# Reading a Nanobody Interface on a RelE/ParE-Family Toxin, One Mutation at a Time

The target is a type II toxin-antitoxin system toxin of the RelE/ParE family, from *Longimicrobium* sp.; the sequence shown may be a single domain of it. The binder is a nanobody, a single antibody domain that binds mainly through three loops, CDR1, CDR2 and CDR3.

Target sequence: MDDSVKVLTSPWYMLELRALPRDHQDQIQRKLIAFAAKGWSAAMADQTVKHLQDGIYELRVLAHGPAFRLLFFVVPGRRPRLIVVTTCAAKSLTLKRRLLDAEIRRAKGRRTAWMENDKKDEEGTDER

Starting binder sequence: EVQLVESGGGLVQAGGSLRLSCVASGIFFYLYRMAWYRQPPGNERDWVATIKDEKTRYADSVKGRFTVSRDNAKNTLYLQMNSLEPEDTATYYCWDRWRDIWGQGTLVTVSS

This is the structural model for those sequences.
């Protein structure tokens, strides 16, 4: 059963992660590792991850106190499934739709940037 | 914090083989888009090979002699260099294209 997930972290995610206290960084990384080990079908079924909008997904991380949201997208046509983690954000204790919408727009923009970068590599522009 | 560290360089006779390693530190590091470059003494860095996901590409000067590969379980990129020539003498660098991170380099000297 090929339910495995390959995880690619983005530079944007890494900068956002590094801005958090070490304990939170560790908790977030452990949840991402656990997601990859659990696999796609199980993670969707138990709501570890959920689809938000237009191919943007959320991995929820509940720490002791604060909560975090990792946003990611699925790269089409890859087996095993490849995801790209674009965003790491603290969840508001009071959910604000406008804040979530802004995070989703940012993730979509980062997806576009990844796709454009990936296209250049396929065209053989890595030389220098 | 992500760092790349090359190793495996050294002195080798022409016709010989050498395997370079590039170890990436960091959690959840899938080596998606990586490259090897080399800098001959007194010259600029030249592209050697690229691996993106499962696809590889090589500079004409190394095709058939060099093989780039990856072990994501170990966060390690490899460059297998066979049939080495004195013109292959250089400092070899690995590059994470996606994150724009370079390693420190490892020196390869090929004697005739």
């Amino acid at each position: 059963m090929d339910d495995s997930v390959k995880v690619l972290t983005s530079p944007w995610y890494m900068l956002e992660l590094r801005a958090l206290p070490r304990d939170h960084q560790d908790q977030i990384q452990r949840k991402l590792i656990a997601f990859a080990a659990k696999g796609w079908s199980a993670a969707m079924a138990d709501q570890t991850v959920k689809h938000l909008q237009d191919g943007i997904y959320e991995l929820r991380v509940l720490a002791h106190g604060p909560a975090f949201r990792l946003l990611f997208f699925v790269v089409p046509g890859r087996r095993p499934r490849l995801i790209v983690v674009t965003t790491c954000a603290a969840k508001s204790l009071t959910l604000k739709r406008r804040l979530l919408d802004a995070e989703i727009r940012r993730a979509k923009g980062r997806r576009t940037a990844w796709m454009e970068n990936d296209k250049k590599d396929e065209e053989g522009t890595d030389e220098r | 914090e992500v760092q790349l560290v090359e190793s495996g360089g050294g002195l080798v006779q022409a016709g010989g083989s050498l395997r370079l390693s590039c170890v990436a530190s960091g959690i959840f590091f899938y080596l998606y888009r990586m490259a090897w470059y080399r800098q001959p003494p007194g010259n600029e860095r030249d592209w050697v090979a690229t691996i993106k996901d499962e696809k590889t590409r090589y500079a004409d000067s190394v095709k058939g002699r060099f093989t780039v590969s990856r072990d994501n379980a170990k966060n390690t990129l490899y460059l297998q260099m066979n049939s080495l020539e004195p013109e292959d003498t250089a400092t070899y660098y690995c590059w994470d294209r996606w994150r724009d991170i370079w390693g420190q380099g490892t020196l390869v000297t090929v004697s005739s």

Numbers run sequentially along each chain as shown, not by an antibody numbering scheme. Every structure, contact and binding verdict here comes from computation; none has been measured in a laboratory.

## The site and the starting interface

The modelled site on the target mixes several kinds of chemistry. Leu8, Pro11, Trp12, Met14, Leu82 and Trp114 offer greasy or aromatic surface. Lys6 and Arg78 are positively charged, while Asp118, Asp121, Glu122 and Glu123 form a strongly acidic stretch.

In the starting design, binder Tyr30 and Tyr32 (CDR1) and Trp98 (CDR3) lie against the greasy surface. Binder Lys52 (CDR2) pairs with target Asp118, and binder Asp53 (CDR2) with target Arg78. Each step below changes the working design, the best one so far, and is compared with it.

## The tyrosines of CDR1

The first step combines p.Tyr30Lys in CDR1 with p.Thr50Val in CDR2. The p.Tyr30Lys/p.Thr50Val substitution is predicted to reduce affinity for the target greatly, so the working design stays as it is. Tyr30 packs on target Lys6, Leu8 and Leu82 and hydrogen-bonds to Lys6; Thr50 has no steady contact. The model finds no trustworthy placement for the variant, so its new contacts can't be read. A likely factor is that lysine puts a positive charge beside target Lys6, though the two mutations are not separated.

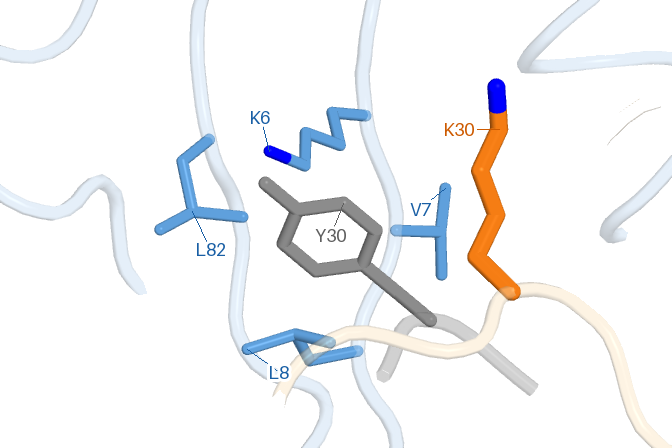
Close-up of p.Tyr30Lys, with the old side chain gray, the new one orange, and target Lys6, Val7, Leu8 and Leu82 blue. Each close-up shows one of several predicted models, with close polar atoms joined by dashes; the text goes by what most predictions agree on, which may be fewer bonds.

The next step is p.Tyr32Pro, also in CDR1. Incorporating p.Tyr32Pro is expected to reduce affinity sharply, and it is not kept. Tyr32 packs on target Leu8, Leu82, Trp114 and Asp118, and hydrogen-bonds to Arg78 and Asp118. Proline has neither an aromatic ring nor a polar side-chain group, which probably leaves both roles unfilled. Again the variant has no reliable modelled placement.

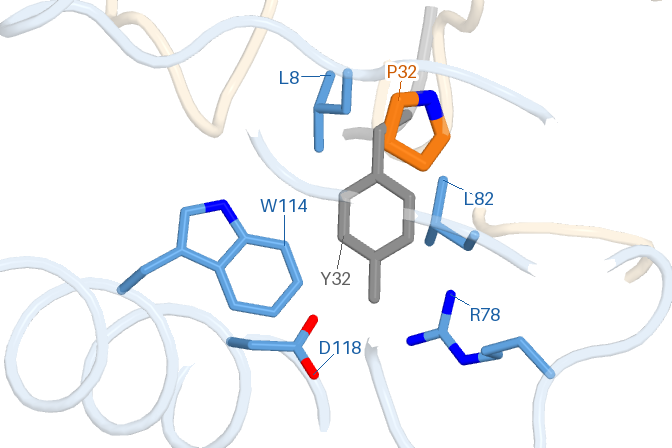
Close-up of p.Tyr32Pro near target Leu8, Arg78, Leu82, Trp114 and Asp118.

Now proline at 32 is joined by two aromatic residues elsewhere in CDR1: p.Ile27Tyr/p.Phe28Trp/p.Tyr32Pro. It would seem, from the prediction, that this trio leaves affinity for the target far lower, and it is dropped. In the working design Ile27 packs on target Gln29 and Ile33, while Phe28 has no steady contact. The loss of Tyr32 is enough to account for the result, since p.Tyr32Pro alone fares just as badly; what the other two changes do remains hidden.

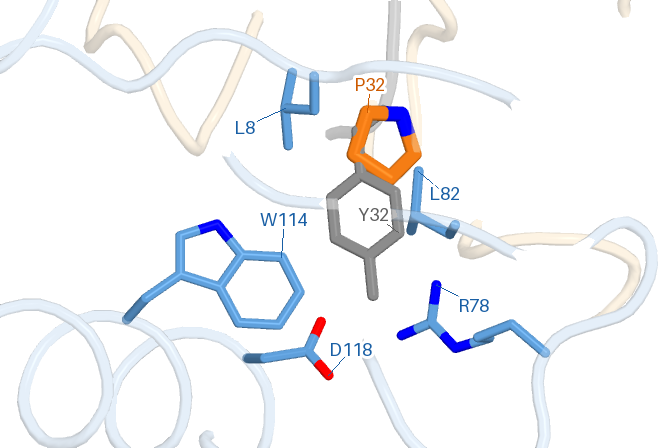
Close-up of p.Tyr32Pro from the triple variant, with target Leu8, Arg78, Leu82, Trp114 and Asp118.

A polar replacement comes next, p.Tyr32Thr on its own. Predicted binding by the p.Tyr32Thr variant trails that of the working design by a wide margin, so Tyr32 remains. Threonine keeps a hydroxyl group but is small and has no ring. The inference is that polarity alone cannot replace tyrosine's broad packing here, although the model gives no dependable pose to confirm it.

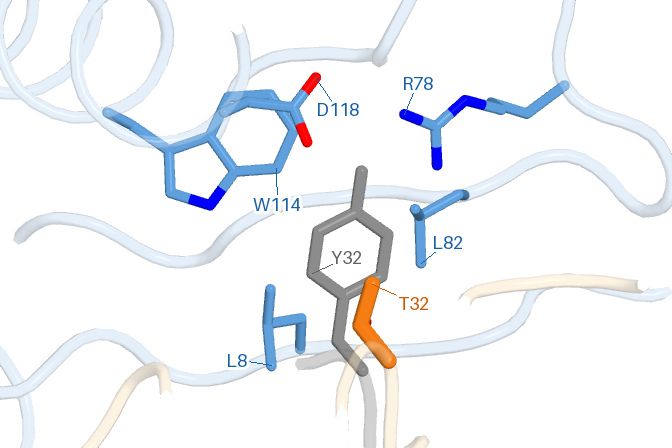
Close-up of p.Tyr32Thr beside target Leu8, Arg78, Leu82, Trp114 and Asp118.

The following step tries a greasy side chain at 32, within p.Ile27Val/p.Tyr32Ile/p.Arg57Ser. The triple substitution is predicted to reduce affinity for the target severely, and none of it is carried forward. Isoleucine is hydrophobic but cannot hydrogen-bond to target Arg78 or Asp118 through its side chain, a plausible cost. Arg57, in CDR2, makes only fleeting contact with target Asp121 and Gly124 at this stage. With three changes and no settled pose, blame cannot be divided.

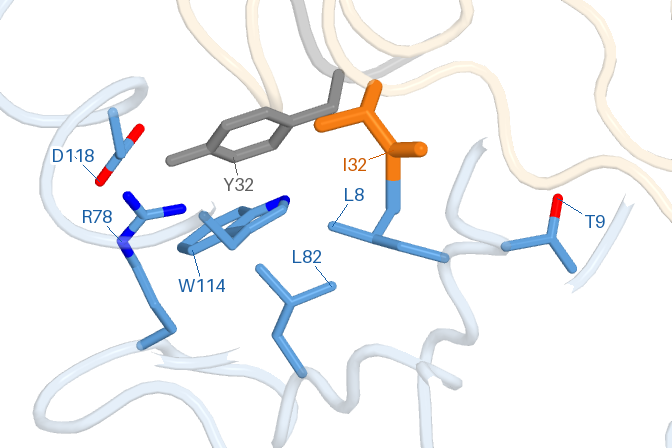
Close-up of p.Tyr32Ile, with target Leu8, Thr9, Arg78, Leu82, Trp114 and Asp118.

Another combination is p.Phe28Asp/p.Tyr32Pro/p.Lys55Arg, spanning CDR1 and CDR2. Incorporating all three is predicted to reduce affinity heavily, and the working design is unchanged. Phe28 and Lys55 have no steady target contact, so the loss of Tyr32 is again the likeliest cause. This result says little about the other two mutations.

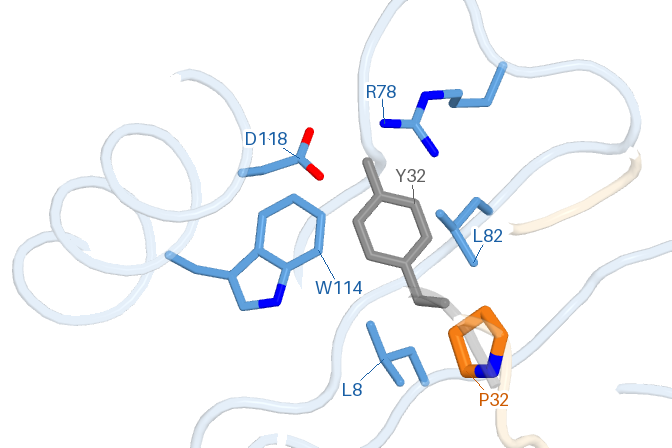
Close-up of p.Tyr32Pro from this combination, with target Leu8, Arg78, Leu82, Trp114 and Asp118.

## The CDR1 tip and the CDR3 loop

One of those changes, p.Phe28Asp, is now tested alone. It would seem that p.Phe28Asp leaves predicted affinity for the target higher, and Asp28 enters the working design. Asp28 itself only grazes target Gln29 and Ile33. Nearby, Phe29 now packs on Gln29, and Arg33 gains a hydrogen bond to the backbone of Asp118 and a salt bridge with Glu122, while Val2 and Ile27 lose contacts. Phe28 had little to lose, but the direct contacts do not fully explain the gain.

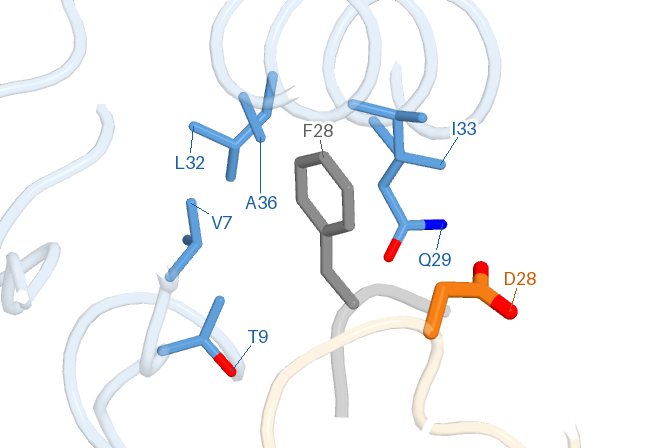
Close-up of p.Phe28Asp near target Val7, Thr9, Gln29, Leu32, Ile33 and Ala36.

The next step moves to CDR3 with p.Arg99Phe. Modelled binding by the p.Arg99Phe variant resembles that of the working design, so Arg99 stays for now. Arg99 hydrogen-bonds to target Thr9, side chain and backbone. Phe99 gives that up and packs on Ser10, Pro11 and Met14 instead. The likely reading is an even trade, polar contacts for hydrophobic ones.

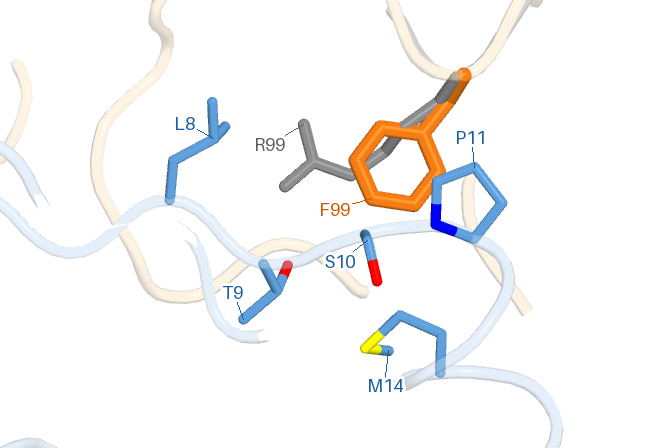
Close-up of p.Arg99Phe with target Leu8, Thr9, Ser10, Pro11 and Met14.

The same CDR3 change returns with a CDR1 partner: p.Phe29Thr/p.Arg99Phe. The paired substitution is predicted to enhance affinity for the target by a large margin, and both residues are carried forward. Phe29 packs on target Val7, Thr9, Gln29, Leu32 and Ile33; Thr29 makes fewer packing contacts but hydrogen-bonds to Thr9, side chain and backbone. Since p.Arg99Phe alone is neutral, the gain appears to need Thr29, either by itself or in partnership with Phe99. Thr29 is never tested alone, so that question stays open.

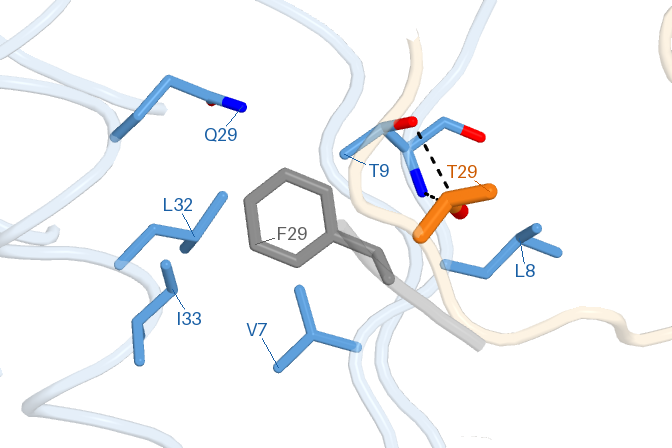
Close-up of p.Phe29Thr with target Val7, Leu8, Thr9, Gln29, Leu32 and Ile33.

## The charged contacts and the aromatic core

Two CDR1 positions change next, p.Gly26Val/p.Arg33Met. Incorporating the pair is expected to reduce affinity greatly, and it is rejected. Arg33 hydrogen-bonds to the backbone of target Asp118 and Lys120 and forms salt bridges with Asp118 and Glu122. Met33 merely packs on Asp121. Methionine is uncharged, so it cannot answer this acidic surface, a probable cause of the drop. Gly26 makes only slight contact before and after, but its share is untested.

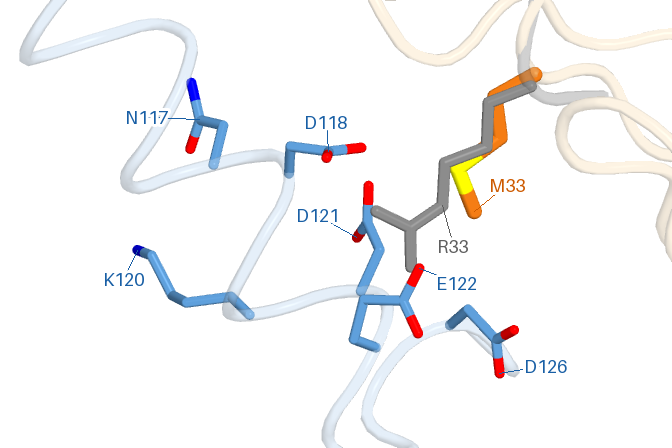
Close-up of p.Arg33Met with target Asn117, Asp118, Lys120, Asp121, Glu122 and Asp126.

Then comes p.Lys52Thr/p.Trp98Phe, one change in CDR2 and one in CDR3. It would seem from the model that this pair leaves affinity for the target much lower, and the working design holds. Thr52 loses the salt bridge and backbone hydrogen bond to target Asp118. Phe98 still packs on Pro11, Trp12, Trp114 and Asn117, but loses Leu8, Ser10 and the hydrogen bond to the backbone of Thr9. The whole binder also shifts. Phenylalanine's smaller ring system and the missing lysine charge may both contribute.

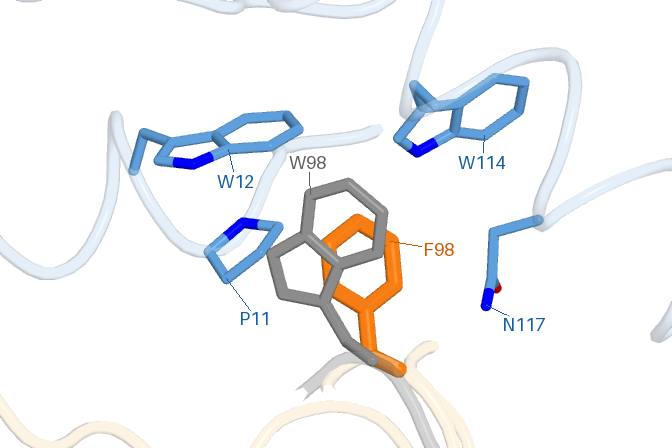
Close-up of p.Trp98Phe, the old binder laid onto the new pose, with target Pro11, Trp12, Trp114 and Asn117.

A gentler-looking pair follows, p.Tyr30Phe/p.Lys52Arg. Predicted binding by this variant falls far behind that of the working design, and neither change is kept. Tyr30 now packs on target Lys6 and Leu82 and shares a backbone-to-backbone hydrogen bond with Val7. Phenylalanine keeps the ring and arginine keeps the positive charge, so the known contacts do not explain so large a loss, and the model offers no firm placement to examine.

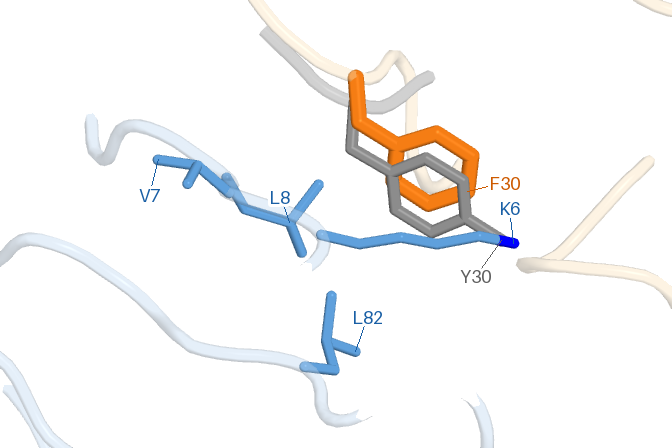
Close-up of p.Tyr30Phe with target Lys6, Val7, Leu8 and Leu82.

Position 30 is then changed alone, to an acid: p.Tyr30Glu. The substitution is predicted to reduce affinity for the target strongly, so Tyr30 stays. Glu30 does form a salt bridge with target Lys6, yet it loses the packing on Leu82 and the backbone hydrogen bond with Val7. Elsewhere, Arg33 loses its salt bridge with Asp118. The inference is that one new charge pair does not repay the loss of an aromatic side chain.

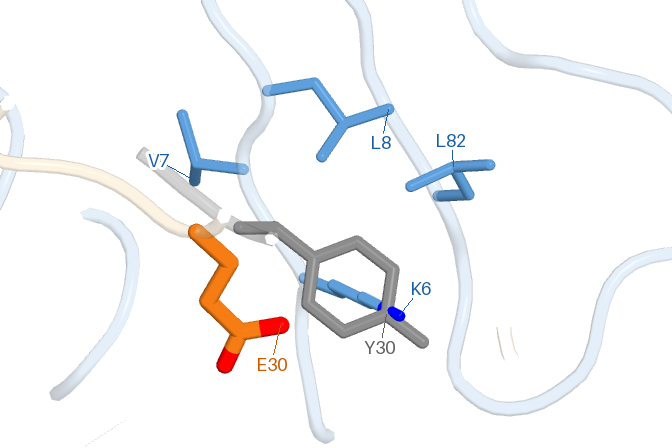
Close-up of p.Tyr30Glu with target Lys6, Val7, Leu8 and Leu82.

The next combination reaches all three loops: p.Tyr30Ile/p.Arg57Ile/p.Arg97Tyr. Incorporating it is expected to reduce affinity greatly, and it is set aside. Arg57 forms a salt bridge with target Glu122, and Arg97, in CDR3, hydrogen-bonds to Asn117, side chain and backbone. The variant removes two positive charges facing an acidic region, as well as the aromatic ring at 30. Any of these could matter, and no reliable pose separates them.

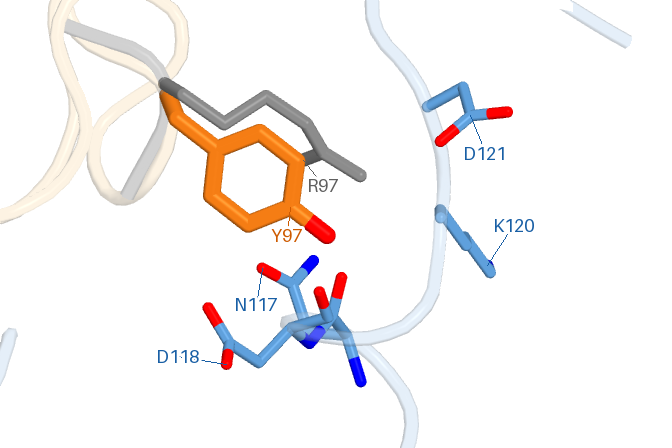
Close-up of p.Arg97Tyr, the variant laid onto the earlier pose, with target Asn117, Asp118, Lys120 and Asp121.

## CDR1 position 28 and the CDR2 loop

Position 28 changes again, with two CDR2 neighbors: p.Asp28Tyr/p.Glu54Asp/p.Lys55Arg. It would seem that this trio leaves predicted affinity for the target higher, and all three mutations join the working design. Tyr28 packs on target Val7, Leu32 and Ile33, where Asp28 had only fleeting contact. A large aromatic side chain plausibly suits that hydrophobic patch better than a small charged one. Asp54 gives up Glu54's salt bridge with Lys6, and position 55 touches nothing steadily in either form. The three are not tested apart, so Tyr28 is only the likeliest contributor.

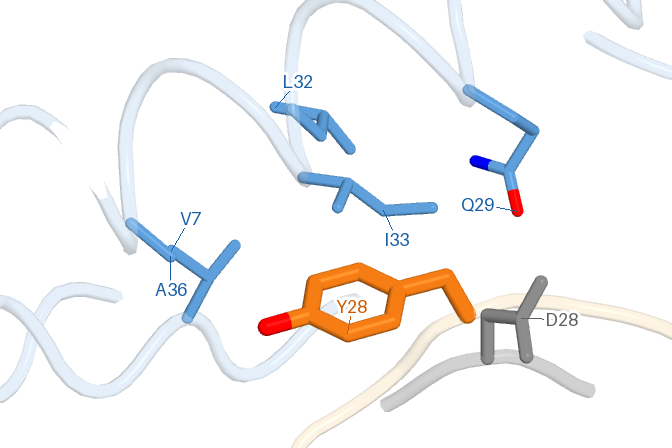
Close-up of p.Asp28Tyr with target Val7, Gln29, Leu32, Ile33 and Ala36.

## The CDR3 loop and its CDR2 neighbor

Back in CDR3, the next step is p.Phe99Val/p.Asp100Asn. Modelled binding by this variant trails that of the working design, a plain loss but not a drastic one. Phe99 packs on target Ser10, Pro11 and Met14; Val99 reaches only Met14. Valine's smaller size is a reasonable explanation. Asp100 has no steady contact before or after its change, though its effect is not isolated. Both original residues stay.

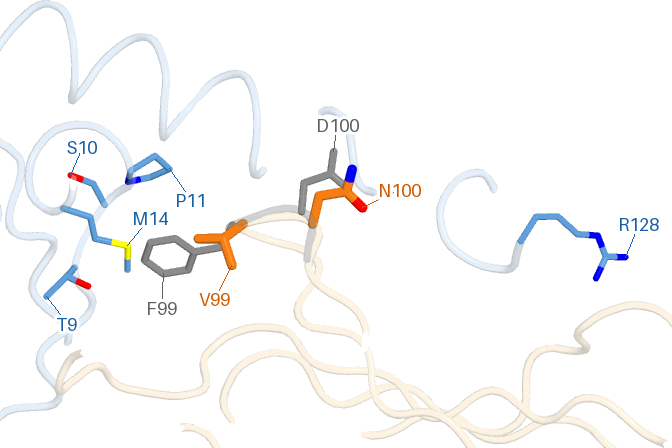
Close-up of p.Phe99Val/p.Asp100Asn with target Thr9, Ser10, Pro11, Met14 and Arg128.

The last step pairs CDR2 with CDR3: p.Asp53Pro/p.Phe99Tyr. The substitution is predicted to reduce affinity for the target markedly, and it is not adopted. Asp53 forms salt bridges with target Lys6 and Arg78; uncharged Pro53 can only pack on Arg78. Tyr99 turns to Thr9, losing Ser10, Pro11 and Met14. The binder shifts, and Tyr28 loses its hydrophobic contacts. Losing the negative charge at 53 is a likely cost, but the two mutations cannot be told apart.

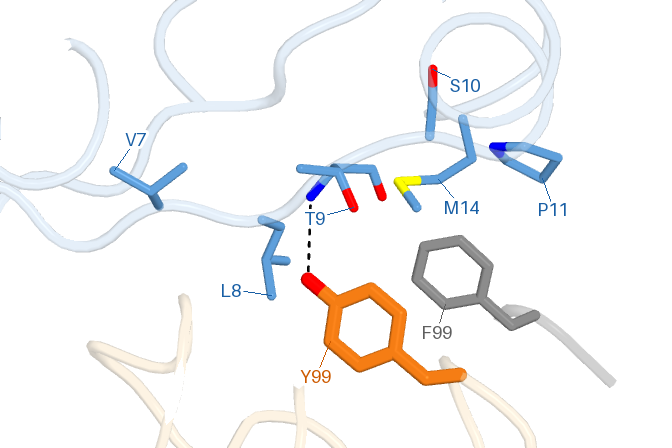
Close-up of p.Phe99Tyr with target Val7, Leu8, Thr9, Ser10, Pro11 and Met14.

## The final design

The best design overall is therefore the one carrying Tyr28, Thr29, Asp54, Arg55 and Phe99. It is predicted to bind far better than the starting design, and its modelled interface is well defined.

Final binder sequence: EVQLVESGGGLVQAGGSLRLSCVASGIYTYLYRMAWYRQPPGNERDWVATIKDDRTRYADSVKGRFTVSRDNAKNTLYLQMNSLEPEDTATYYCWDRWFDIWGQGTLVTVSS

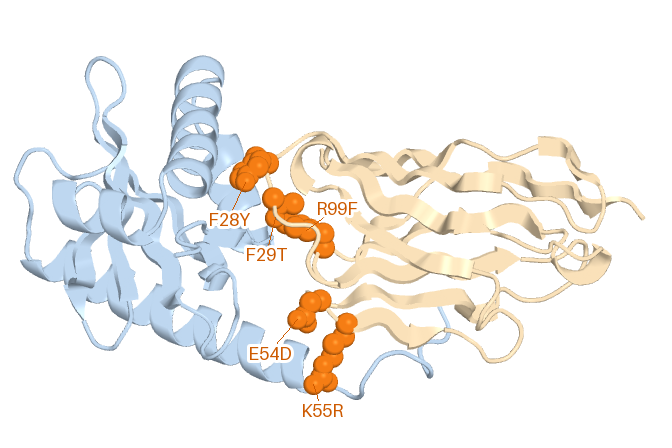
The whole final complex, target pale blue and binder pale orange, with the side chains that differ from the start as orange spheres.

## What this target wants from a binder

The predictions favor tyrosine at binder position 32 most clearly: proline and threonine each fail alone, and isoleucine fails in combination. The position seems to need an aromatic ring and a polar group together. Tyr30 also looks worth keeping. Glutamate fails there alone, while lysine, phenylalanine and isoleucine fail only alongside other changes.

In CDR3, the predictions favor Trp98 against the target's Pro11, Trp12 and Trp114, and a full-sized hydrophobic ring at 99 near Pro11 and Met14. Arginine at 99 does equally well in an earlier background; valine and tyrosine fare worse, each with a partner mutation.

Around the target's acidic stretch, positive side chains at 33, 52, 57 and 97 look valuable, while Asp53 answers the positive Lys6 and Arg78. These charges are best left in place, though each was removed only in combination.

At the CDR1 tip, the favored pair is a polar threonine at 29, near target Thr9, and a tyrosine at 28 over Val7, Leu32 and Ile33. Aspartate at 28 also improves on the original phenylalanine, so that position tolerates more than one solution. Above all, the predictions advise against trading the central aromatic residues for small, aliphatic or charged ones, even when a new salt bridge appears in exchange.